The binder covers a patch on a 2Fe-2S ferredoxin-type domain-containing protein, made up of a cysteine-rich loop, one face of a helix and the residues on either side of that helix.

Target sequence: MVTVYFIRANNEKVRVEVSEGTTLMQAAKEANIREIPADCGGSCACATCHIYLSNAWTHILPIKQNSLEQSLLEYERGYKEGVSRLSCQIQLTKDLNNLTVRLRDNELL

Starting minibinder, 76 residues: GKYIRIIKIDIKYLKKLQKKSKHSSKIKKFIKLLERLLKKAEKASRRTQRRMIRHMIRMMRRFRRRYRLRFRFVLD

Predicted starting complex, target first:
């Protein structure tokens, strides 16, 4: 089991436990997190699963340079270089236990 | 699909606009992104393809608004 935390814009923290191999987007869907509508189903063809890595995790989960993910995020509202990621592109392993991410502000949804 | 063809028409329009725009490099980069997404959409299931198309339409409208481009997409 891997524990992850989703922090809402109002600082509410949502704790979710899922099995290893589950994507961060899937964990959000299991917890009914409305800030992640996941319109493309995790195909990396849209940016609706956009999250911000908490500062402690930015060095562990850097975005792949010149990737489709990077290109998609650069055109999204609320893009923050170095911290923005697509949650569908993060597969949860035991090394990511207690992964903490911030959800986009409702105004950017 | 029908919407993939329509998006391809709007991409051709963007290519013409690119040559005359002060935002030429931004438009060129956006065209490359749209072309990559269209390739993925053509290979996707029908359900996924519809979601990808919806997102591409939103991206195109946001891009036009951000750079104040004064034209109408066929998608409009």
């Amino acid at each position: 089991m891997v524990t992850v935390y989703f922090i809402r814009a109002n600082n509410e923290k949502v704790r979710v436990e899922v099995s290893e191999g589950t994507t961060l987007m899937q964990a959000a869907k299991e917890a009914n997190i409305r800030e992640i509508p996941a319109d493309c189903g995790g195909s990396c063809a849209c940016a609706t699963c956009h999250i911000y890595l908490s500062n402690a995790w930015t060095h562990i989960l850097p975005i792949k340079q010149n990737s489709l993910e990077q290109s998609l995020l650069e055109y999204e509202r609320g893009y923050k270089e170095g911290v923005s990621r697509l949650s569908c592109q993060i597969q949860l392993t035991k090394d990511l236990n207690n992964l903490t991410v911030r959800l986009r502000d409702n105004e950017l949804l | 699909g029908k919407y993939i063809r329509i998006i391809k028409i709007d991409i051709k329009y963007l290519k013409k606009l690119q040559k005359k725009s002060k935002h030429s490099s931004k438009i060129k980069k956006f065209i490359k992104l749209l072309e990559r997404l269209l390739k993925k959409a053509e290979k996707a299931s029908r359900r996924t393809q519809r979601r990808m198309i919806r997102h591409m339409i939103r991206m195109m409208r946001r891009f036009r608004r951000r750079y104040r481009l004064r034209f109408r997409f066929v998608l409009d």

The target's loop runs from Asp39 to Thr48. Its helix presents Leu68, Ser71, Leu72, Glu74 and Tyr75, followed by Glu76 and Arg77. The binder meets this surface with its second and third helices, and every mutation below is in the binder. Nothing here is measured: the structures and effects on binding are a prediction model's presumably reasonable guesses.

## Candidate 1

Q: What does T48I/M59K do to the starting design?

A: It is predicted to be helpful. On the binder's third helix, Thr48 only grazes the target's Cys40, while the larger, nonpolar Ile48 packs against it. Lys59 keeps methionine's contact with the target's Leu72 and adds a salt bridge to Glu76, and the binder's His55 moves its hydrogen bond from Glu76 to Asp39. Either mutation could supply the gain, and both are carried into the current lead.

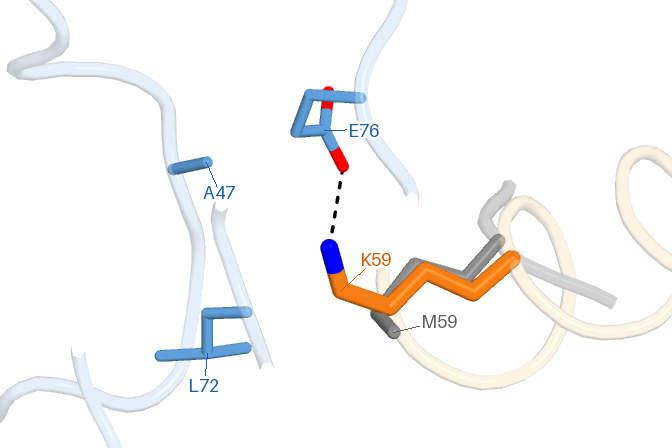
M59K near the target's Ala47, Leu72 and Glu76, with the old side chain gray, the new one orange and target residues blue. Dashes in these pictures mark polar contacts in a single prediction; a bond that most other predictions lack is treated as absent in the text.

## Candidate 2

Q: How does R36K/R51K compare with the current lead?

A: The pair is predicted to be harmless, with no gain to keep. On the second helix, Lys36 loses most of arginine's contact with the target's Leu68. On the third, Lys51 trades a hydrogen bond to the backbone of the target's Asp39 for a salt bridge. Both keep their positive charge, which may soften the change.

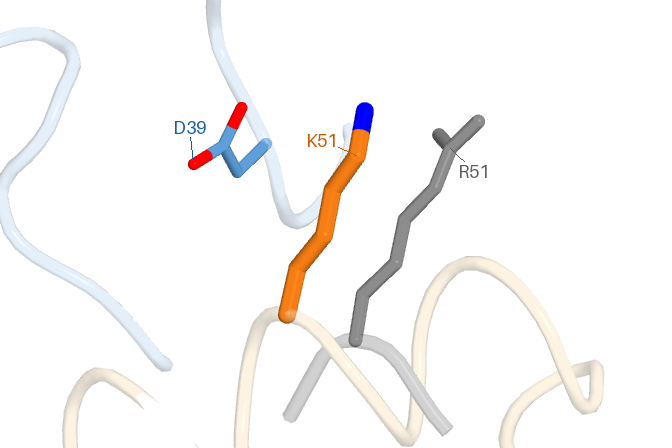
R51K beside the target's Asp39.

## Candidate 3

Q: What happens with L37F/F30Q?

A: This is expected to be a much weaker binder, and it is set aside. In the current lead's second helix, Phe30 rests on the target's Tyr75, and Leu37 sits against Ala45 and Leu72. The variant cannot be placed reliably, so its contacts are unknown. Losing one ring or crowding in another could be responsible.

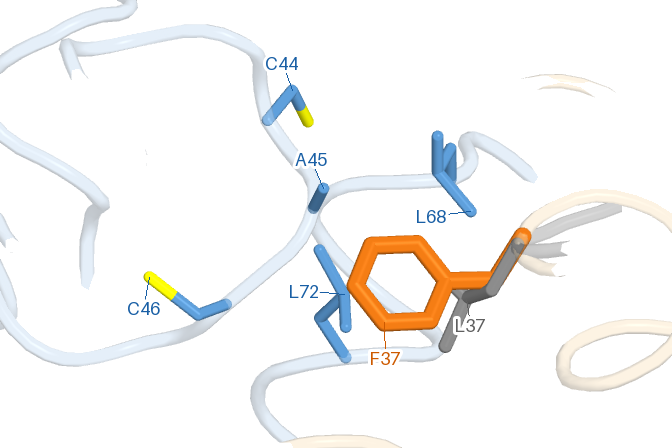
L37F, laid onto the earlier design's pose, near the target's Ala45, Leu68 and Leu72.

## Candidate 4

Q: And two arginines, K40R/K59R?

A: Predicted binding is about the same, so the lysines stay. Arg40, on the second helix, repeats lysine's contacts with the target's Leu68 and Ser43 backbone. Arg59 keeps the target's Leu72 and Glu76 and also hydrogen-bonds to the backbone of Ala45 and Cys46. These extra bonds bring no evident benefit.

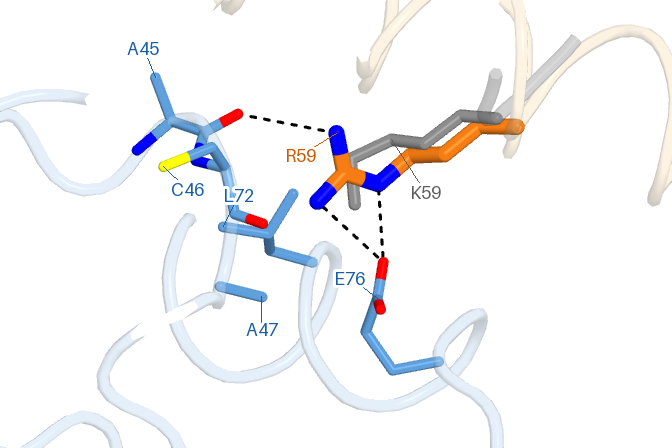
K59R among the target's Ala45, Cys46, Leu72 and Glu76.

## Candidate 5

Q: Where does F30N/K59L land?

A: Far behind the current lead: it is predicted to be very harmful, and no trustworthy pose emerges. Asparagine lacks the ring that Phe30 lays against the target's Tyr75, and leucine cannot form Lys59's salt bridge with Glu76. Both losses may matter.

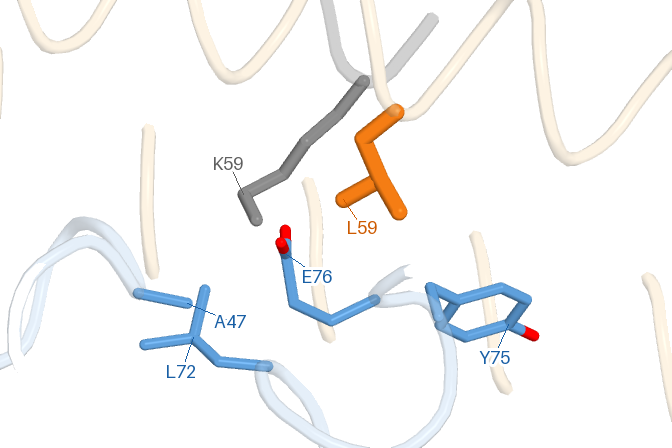
K59L near the target's Leu72, Tyr75 and Glu76.

## Candidate 6

Q: What comes of R51K/H55F?

A: It is expected to be a weaker binder and is dropped. Phe55 packs on the target's Cys46 and Leu72 but cannot make histidine's hydrogen bond to Asp39. Lys51 also loses its polar link to Asp39, and the binder's Arg62 lets go of Glu76. Since R51K is tolerated in candidate 2, suspicion leans toward the hydrophobic ring.

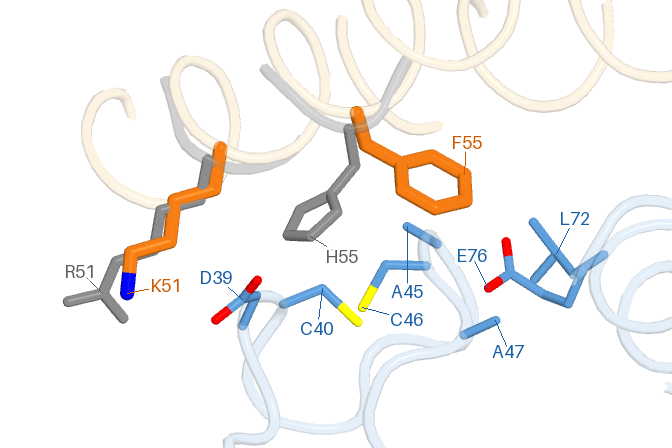
H55F and R51K near the target's Asp39, Cys46 and Leu72.

## Candidate 7

Q: How does L37M/K59R fare?

A: This combination is predicted to be harmful and is not kept. Met37 touches the target's Leu72 but loses Ala45. Arg59 still pairs with the target's Glu76, while the binder's Arg62 no longer does. K59R is tolerated in candidate 4, so the likelier problem is flexible methionine fitting less well than branched leucine.

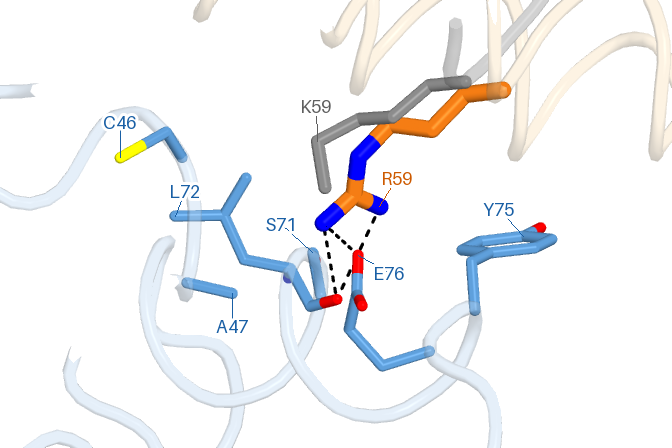
K59R beside the target's Leu72 and Glu76.

## Candidate 8

Q: What about two phenylalanines, L33F/R62F?

A: The result is expected to be a much stronger binder. On the second helix, Phe33 keeps leucine's contacts with the target's Ser71, Leu72 and Tyr75 and extends to Leu68. On the third, Phe62 gives up a salt bridge but lies against the target's Tyr75, Glu76 and Arg77, while the binder's Arg58 picks up Glu76. Broader packing around the target's helix plausibly explains the gain, though the credit cannot be divided. This becomes the current lead.

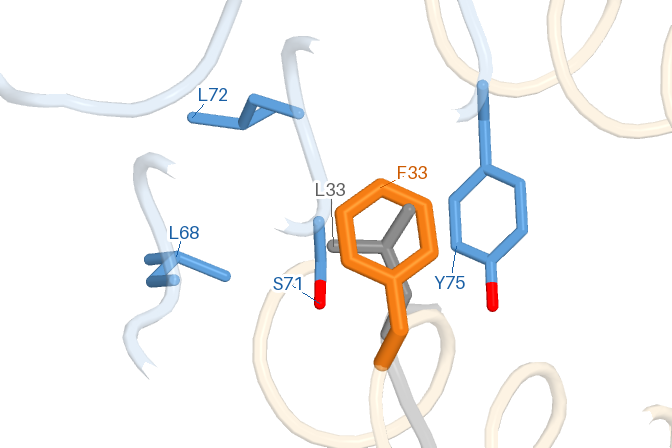
L33F against the target's Leu68, Ser71, Leu72 and Tyr75.

## Candidate 9

Q: What is the effect of F30Y/R51K?

A: It is predicted to be very harmful, so the current lead stands. Tyr30 still meets the target's Tyr75, but the binder's Lys59 loses its packing on Leu72 and Tyr75. Lys51 drops the hydrogen bond to the target's Asp39. Given the earlier tolerance of R51K, tyrosine's added hydroxyl may be unsettling the fit.

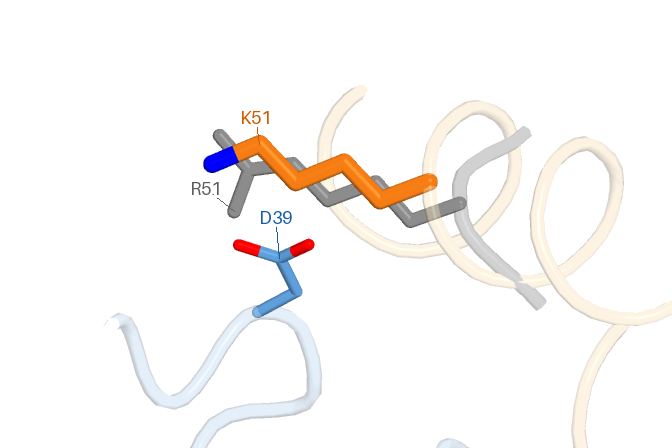
R51K next to the target's Asp39.

## Candidate 10

Q: How does Y13K/R51A turn out?

A: Together they are predicted to be helpful, and both join the current lead. Position 13, on the first helix, has no lasting target contact either way. Ala51 still touches the target's Asp39 without arginine's hydrogen bond, and the binder's Arg58 loses its bridge to Glu76. These contacts do not explain the gain.

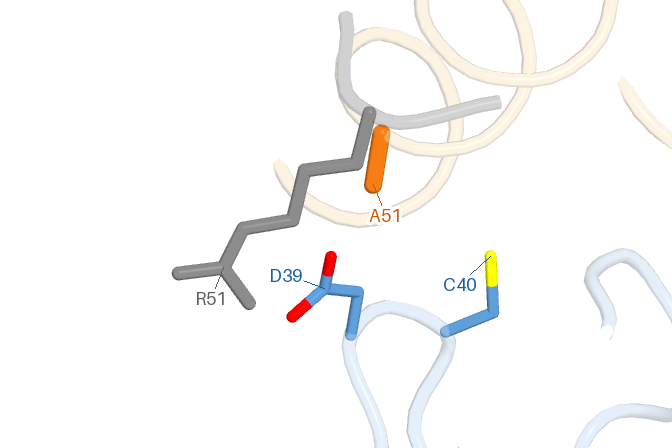
R51A near the target's Asp39 and Cys40.

## Candidate 11

Q: What follows from F30Y/R36S?

A: A much weaker binder is expected, and the pair is discarded. Short Ser36 leaves the target's Leu68, which arginine covers. Tyr30 stays on the target's Tyr75, but the binder's Lys59 again loses its hold there, and Phe62 slips off Glu76. The echo of candidate 9 points toward F30Y, without clearing R36S.

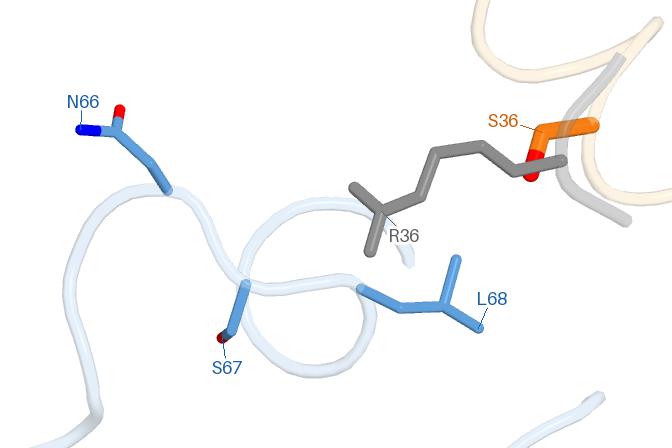
R36S near the target's Asn66, Ser67 and Leu68.

## Candidate 12

Q: And two leucines, F33L/K59L?

A: They are predicted to be very harmful and go no further. Leu33 no longer reaches the target's Leu68. Leu59 merely brushes the target's Leu72, Tyr75 and Glu76, giving up lysine's backbone hydrogen bonds and salt bridge. Lysine probably suits this spot because its carbon chain packs while its charged tip bonds, but the mutations share the blame.

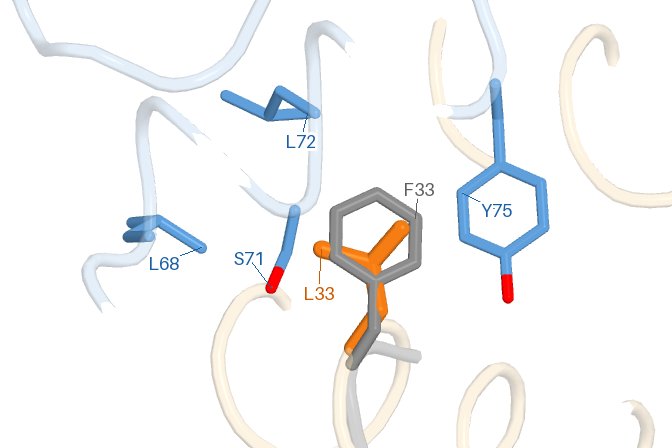
F33L facing the target's Leu68, Ser71, Leu72 and Tyr75.

## Candidate 13

Q: What does H55L/R70K change?

A: It is expected to be a weaker binder, leaving the current lead in place. Position 70 lies in a binder loop with no steady target contact. Leu55 adds packing on the target's Ala45 and Leu72 but loses the hydrogen bond to Asp39, and the binder's Leu37, Lys40 and Ala51 each lose a hold on the target's loop. As with phenylalanine, a hydrophobic residue seems ill suited here.

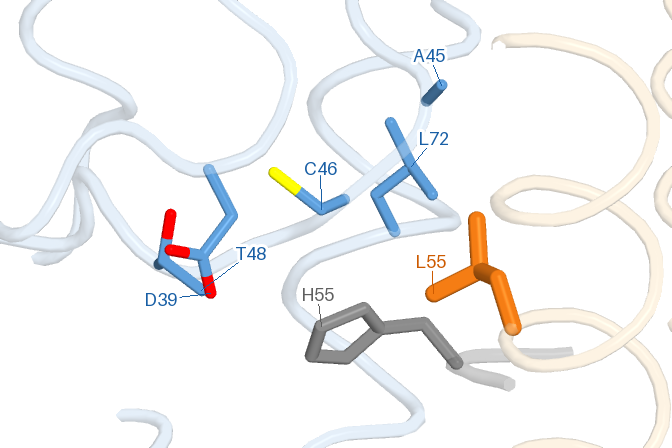
H55L among the target's Asp39, Ala45, Cys46 and Leu72.

## Candidate 14

Q: How does I6K/H55D compare?

A: Little change is predicted, and neither is adopted. Position 6, on the first helix, stays clear of the target. Asp55 keeps contact with the target's Cys46 and hydrogen-bonds to the Ala47 backbone in place of Asp39, despite sitting near the like-charged Glu76. Hydrogen bonding may therefore matter more here than histidine itself.

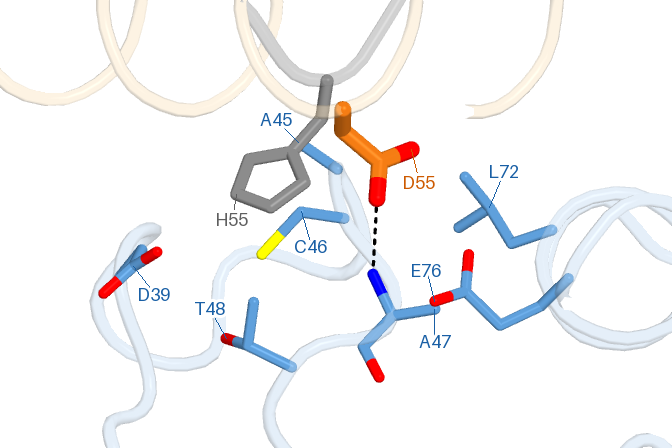
H55D near the target's Cys46, Ala47 and Glu76.

## Candidate 15

Q: What about K16R/K40L?

A: These are predicted to be harmless, though no improvement. Position 16, also on the first helix, makes no steady target contact. Leu40 loses the hydrogen bond to the target's Ser43 and hardly reaches Leu68, while the binder's Arg58 regains Glu76. Lys40's contacts appear dispensable, or else are compensated.

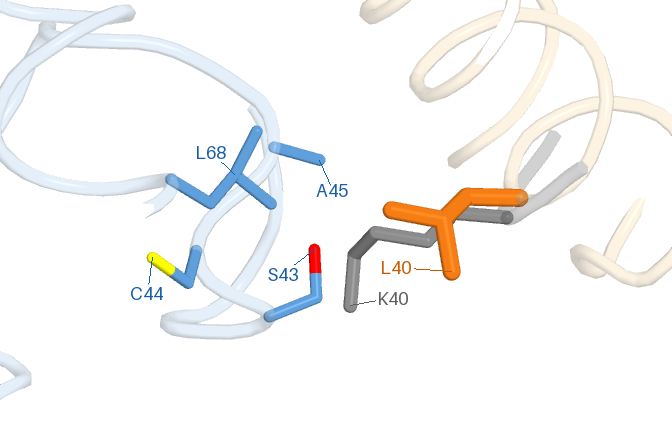
K40L near the target's Ser43 and Leu68.

## Candidate 16

Q: What happens when K40L/H55D are combined?

A: Binding is again expected to be about level, and the current lead is retained. Leu40 gives up the target's Ser43, and Asp55 bonds to the Ala47 backbone. The binder's Leu37 loses some packing, while its Ala51 gains the target's Cys40 and its Arg58 pairs with Glu76. Gains and losses may roughly cancel.

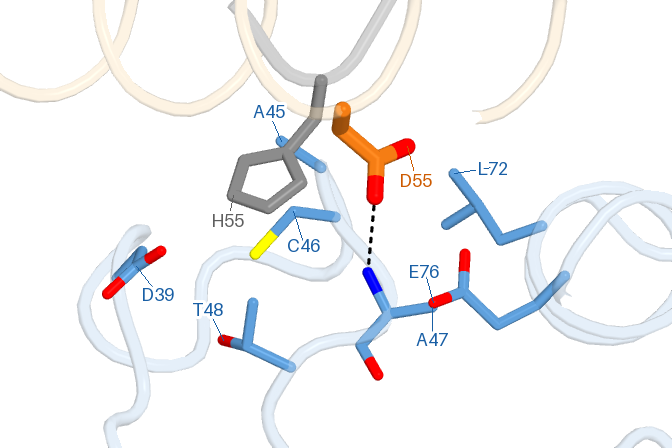
H55D beside the target's Cys46, Ala47 and Glu76.

## Candidate 17

Q: Where does R36G/F63Y leave the design?

A: It is expected to be a far weaker binder, with no dependable pose, and is dropped. Glycine removes the side chain resting on the target's Leu68 and tends to destabilize helices. Tyrosine adds a hydroxyl to the third-helix ring that meets the target's Tyr75. Either could be the cause.

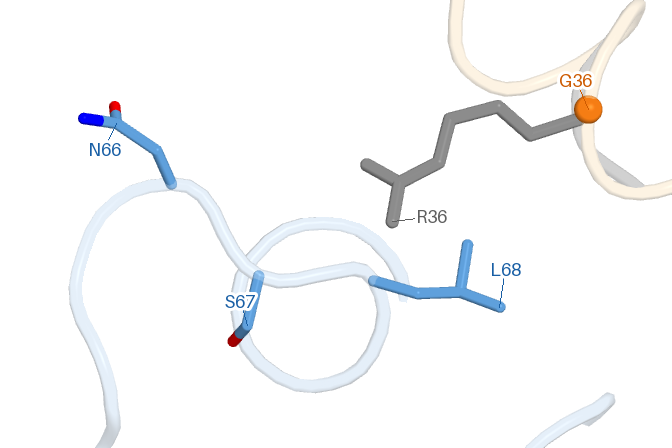
R36G, laid onto the earlier design's pose, near the target's Asn66, Ser67 and Leu68.

## Candidate 18

Q: What does F30L/A51K do?

A: The prediction is that it is very harmful, so it is not kept. Its position on the target is too uncertain to read contacts from. Leucine removes the ring facing the target's Tyr75, and lysine restores bulk beside Asp39. An earlier design tolerates Lys51, making the loss of Phe30 the likelier cause.

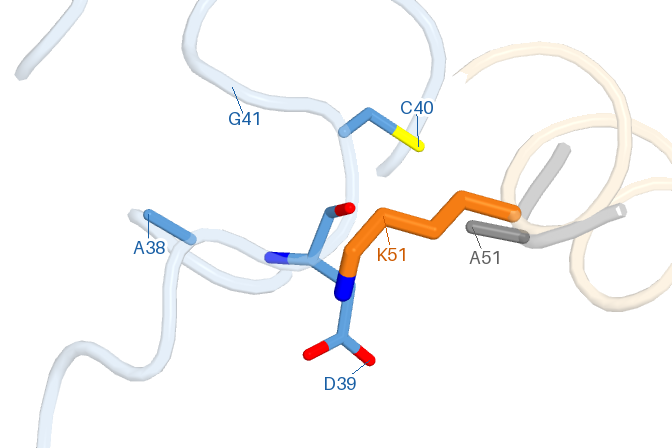
A51K, laid onto the earlier design's pose, near the target's Asp39 and Cys40.

## What the target wants

The best design is candidate 10, which carries Y13K/L33F/T48I/R51A/M59K/R62F. It has a confidently modelled interface and is expected to be a much stronger binder than the start.

Final sequence: GKYIRIIKIDIKKLKKLQKKSKHSSKIKKFIKFLERLLKKAEKASRRIQRAMIRHMIRKMRFFRRRYRLRFRFVLD

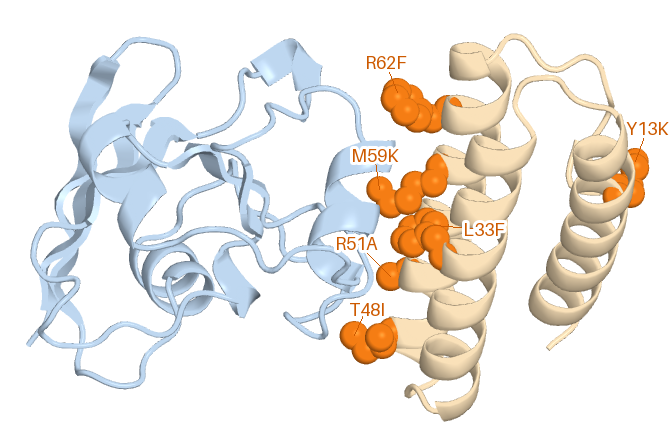
The final complex, with the target pale blue, the binder pale orange and side chains that differ from the start as orange spheres.

The predictions favor phenylalanines at binder positions 30, 33, 62 and 63, gathered around the target's Tyr75. Every candidate replacing Phe30 is predicted to be much weaker, even with tyrosine, although each carries a second mutation. They also favor Leu37 against the target's Ala45, Leu68 and Leu72, and a long, positive side chain at 59 that packs on Leu72 while pairing with Glu76.

Along the target's loop, the favored design has Ile48 against Cys40, a small Ala51 beside Asp39, and Arg54 forming a salt bridge with that aspartate. Binder position 55 seems to need a hydrogen-bonding residue such as histidine or aspartate, while position 40 is forgiving.

With the caveat that all mutations come in pairs, the predictions argue against altering Phe30, placing hydrophobic residues at 55, using leucine at 59, or shrinking the binder's Arg36 to serine or glycine.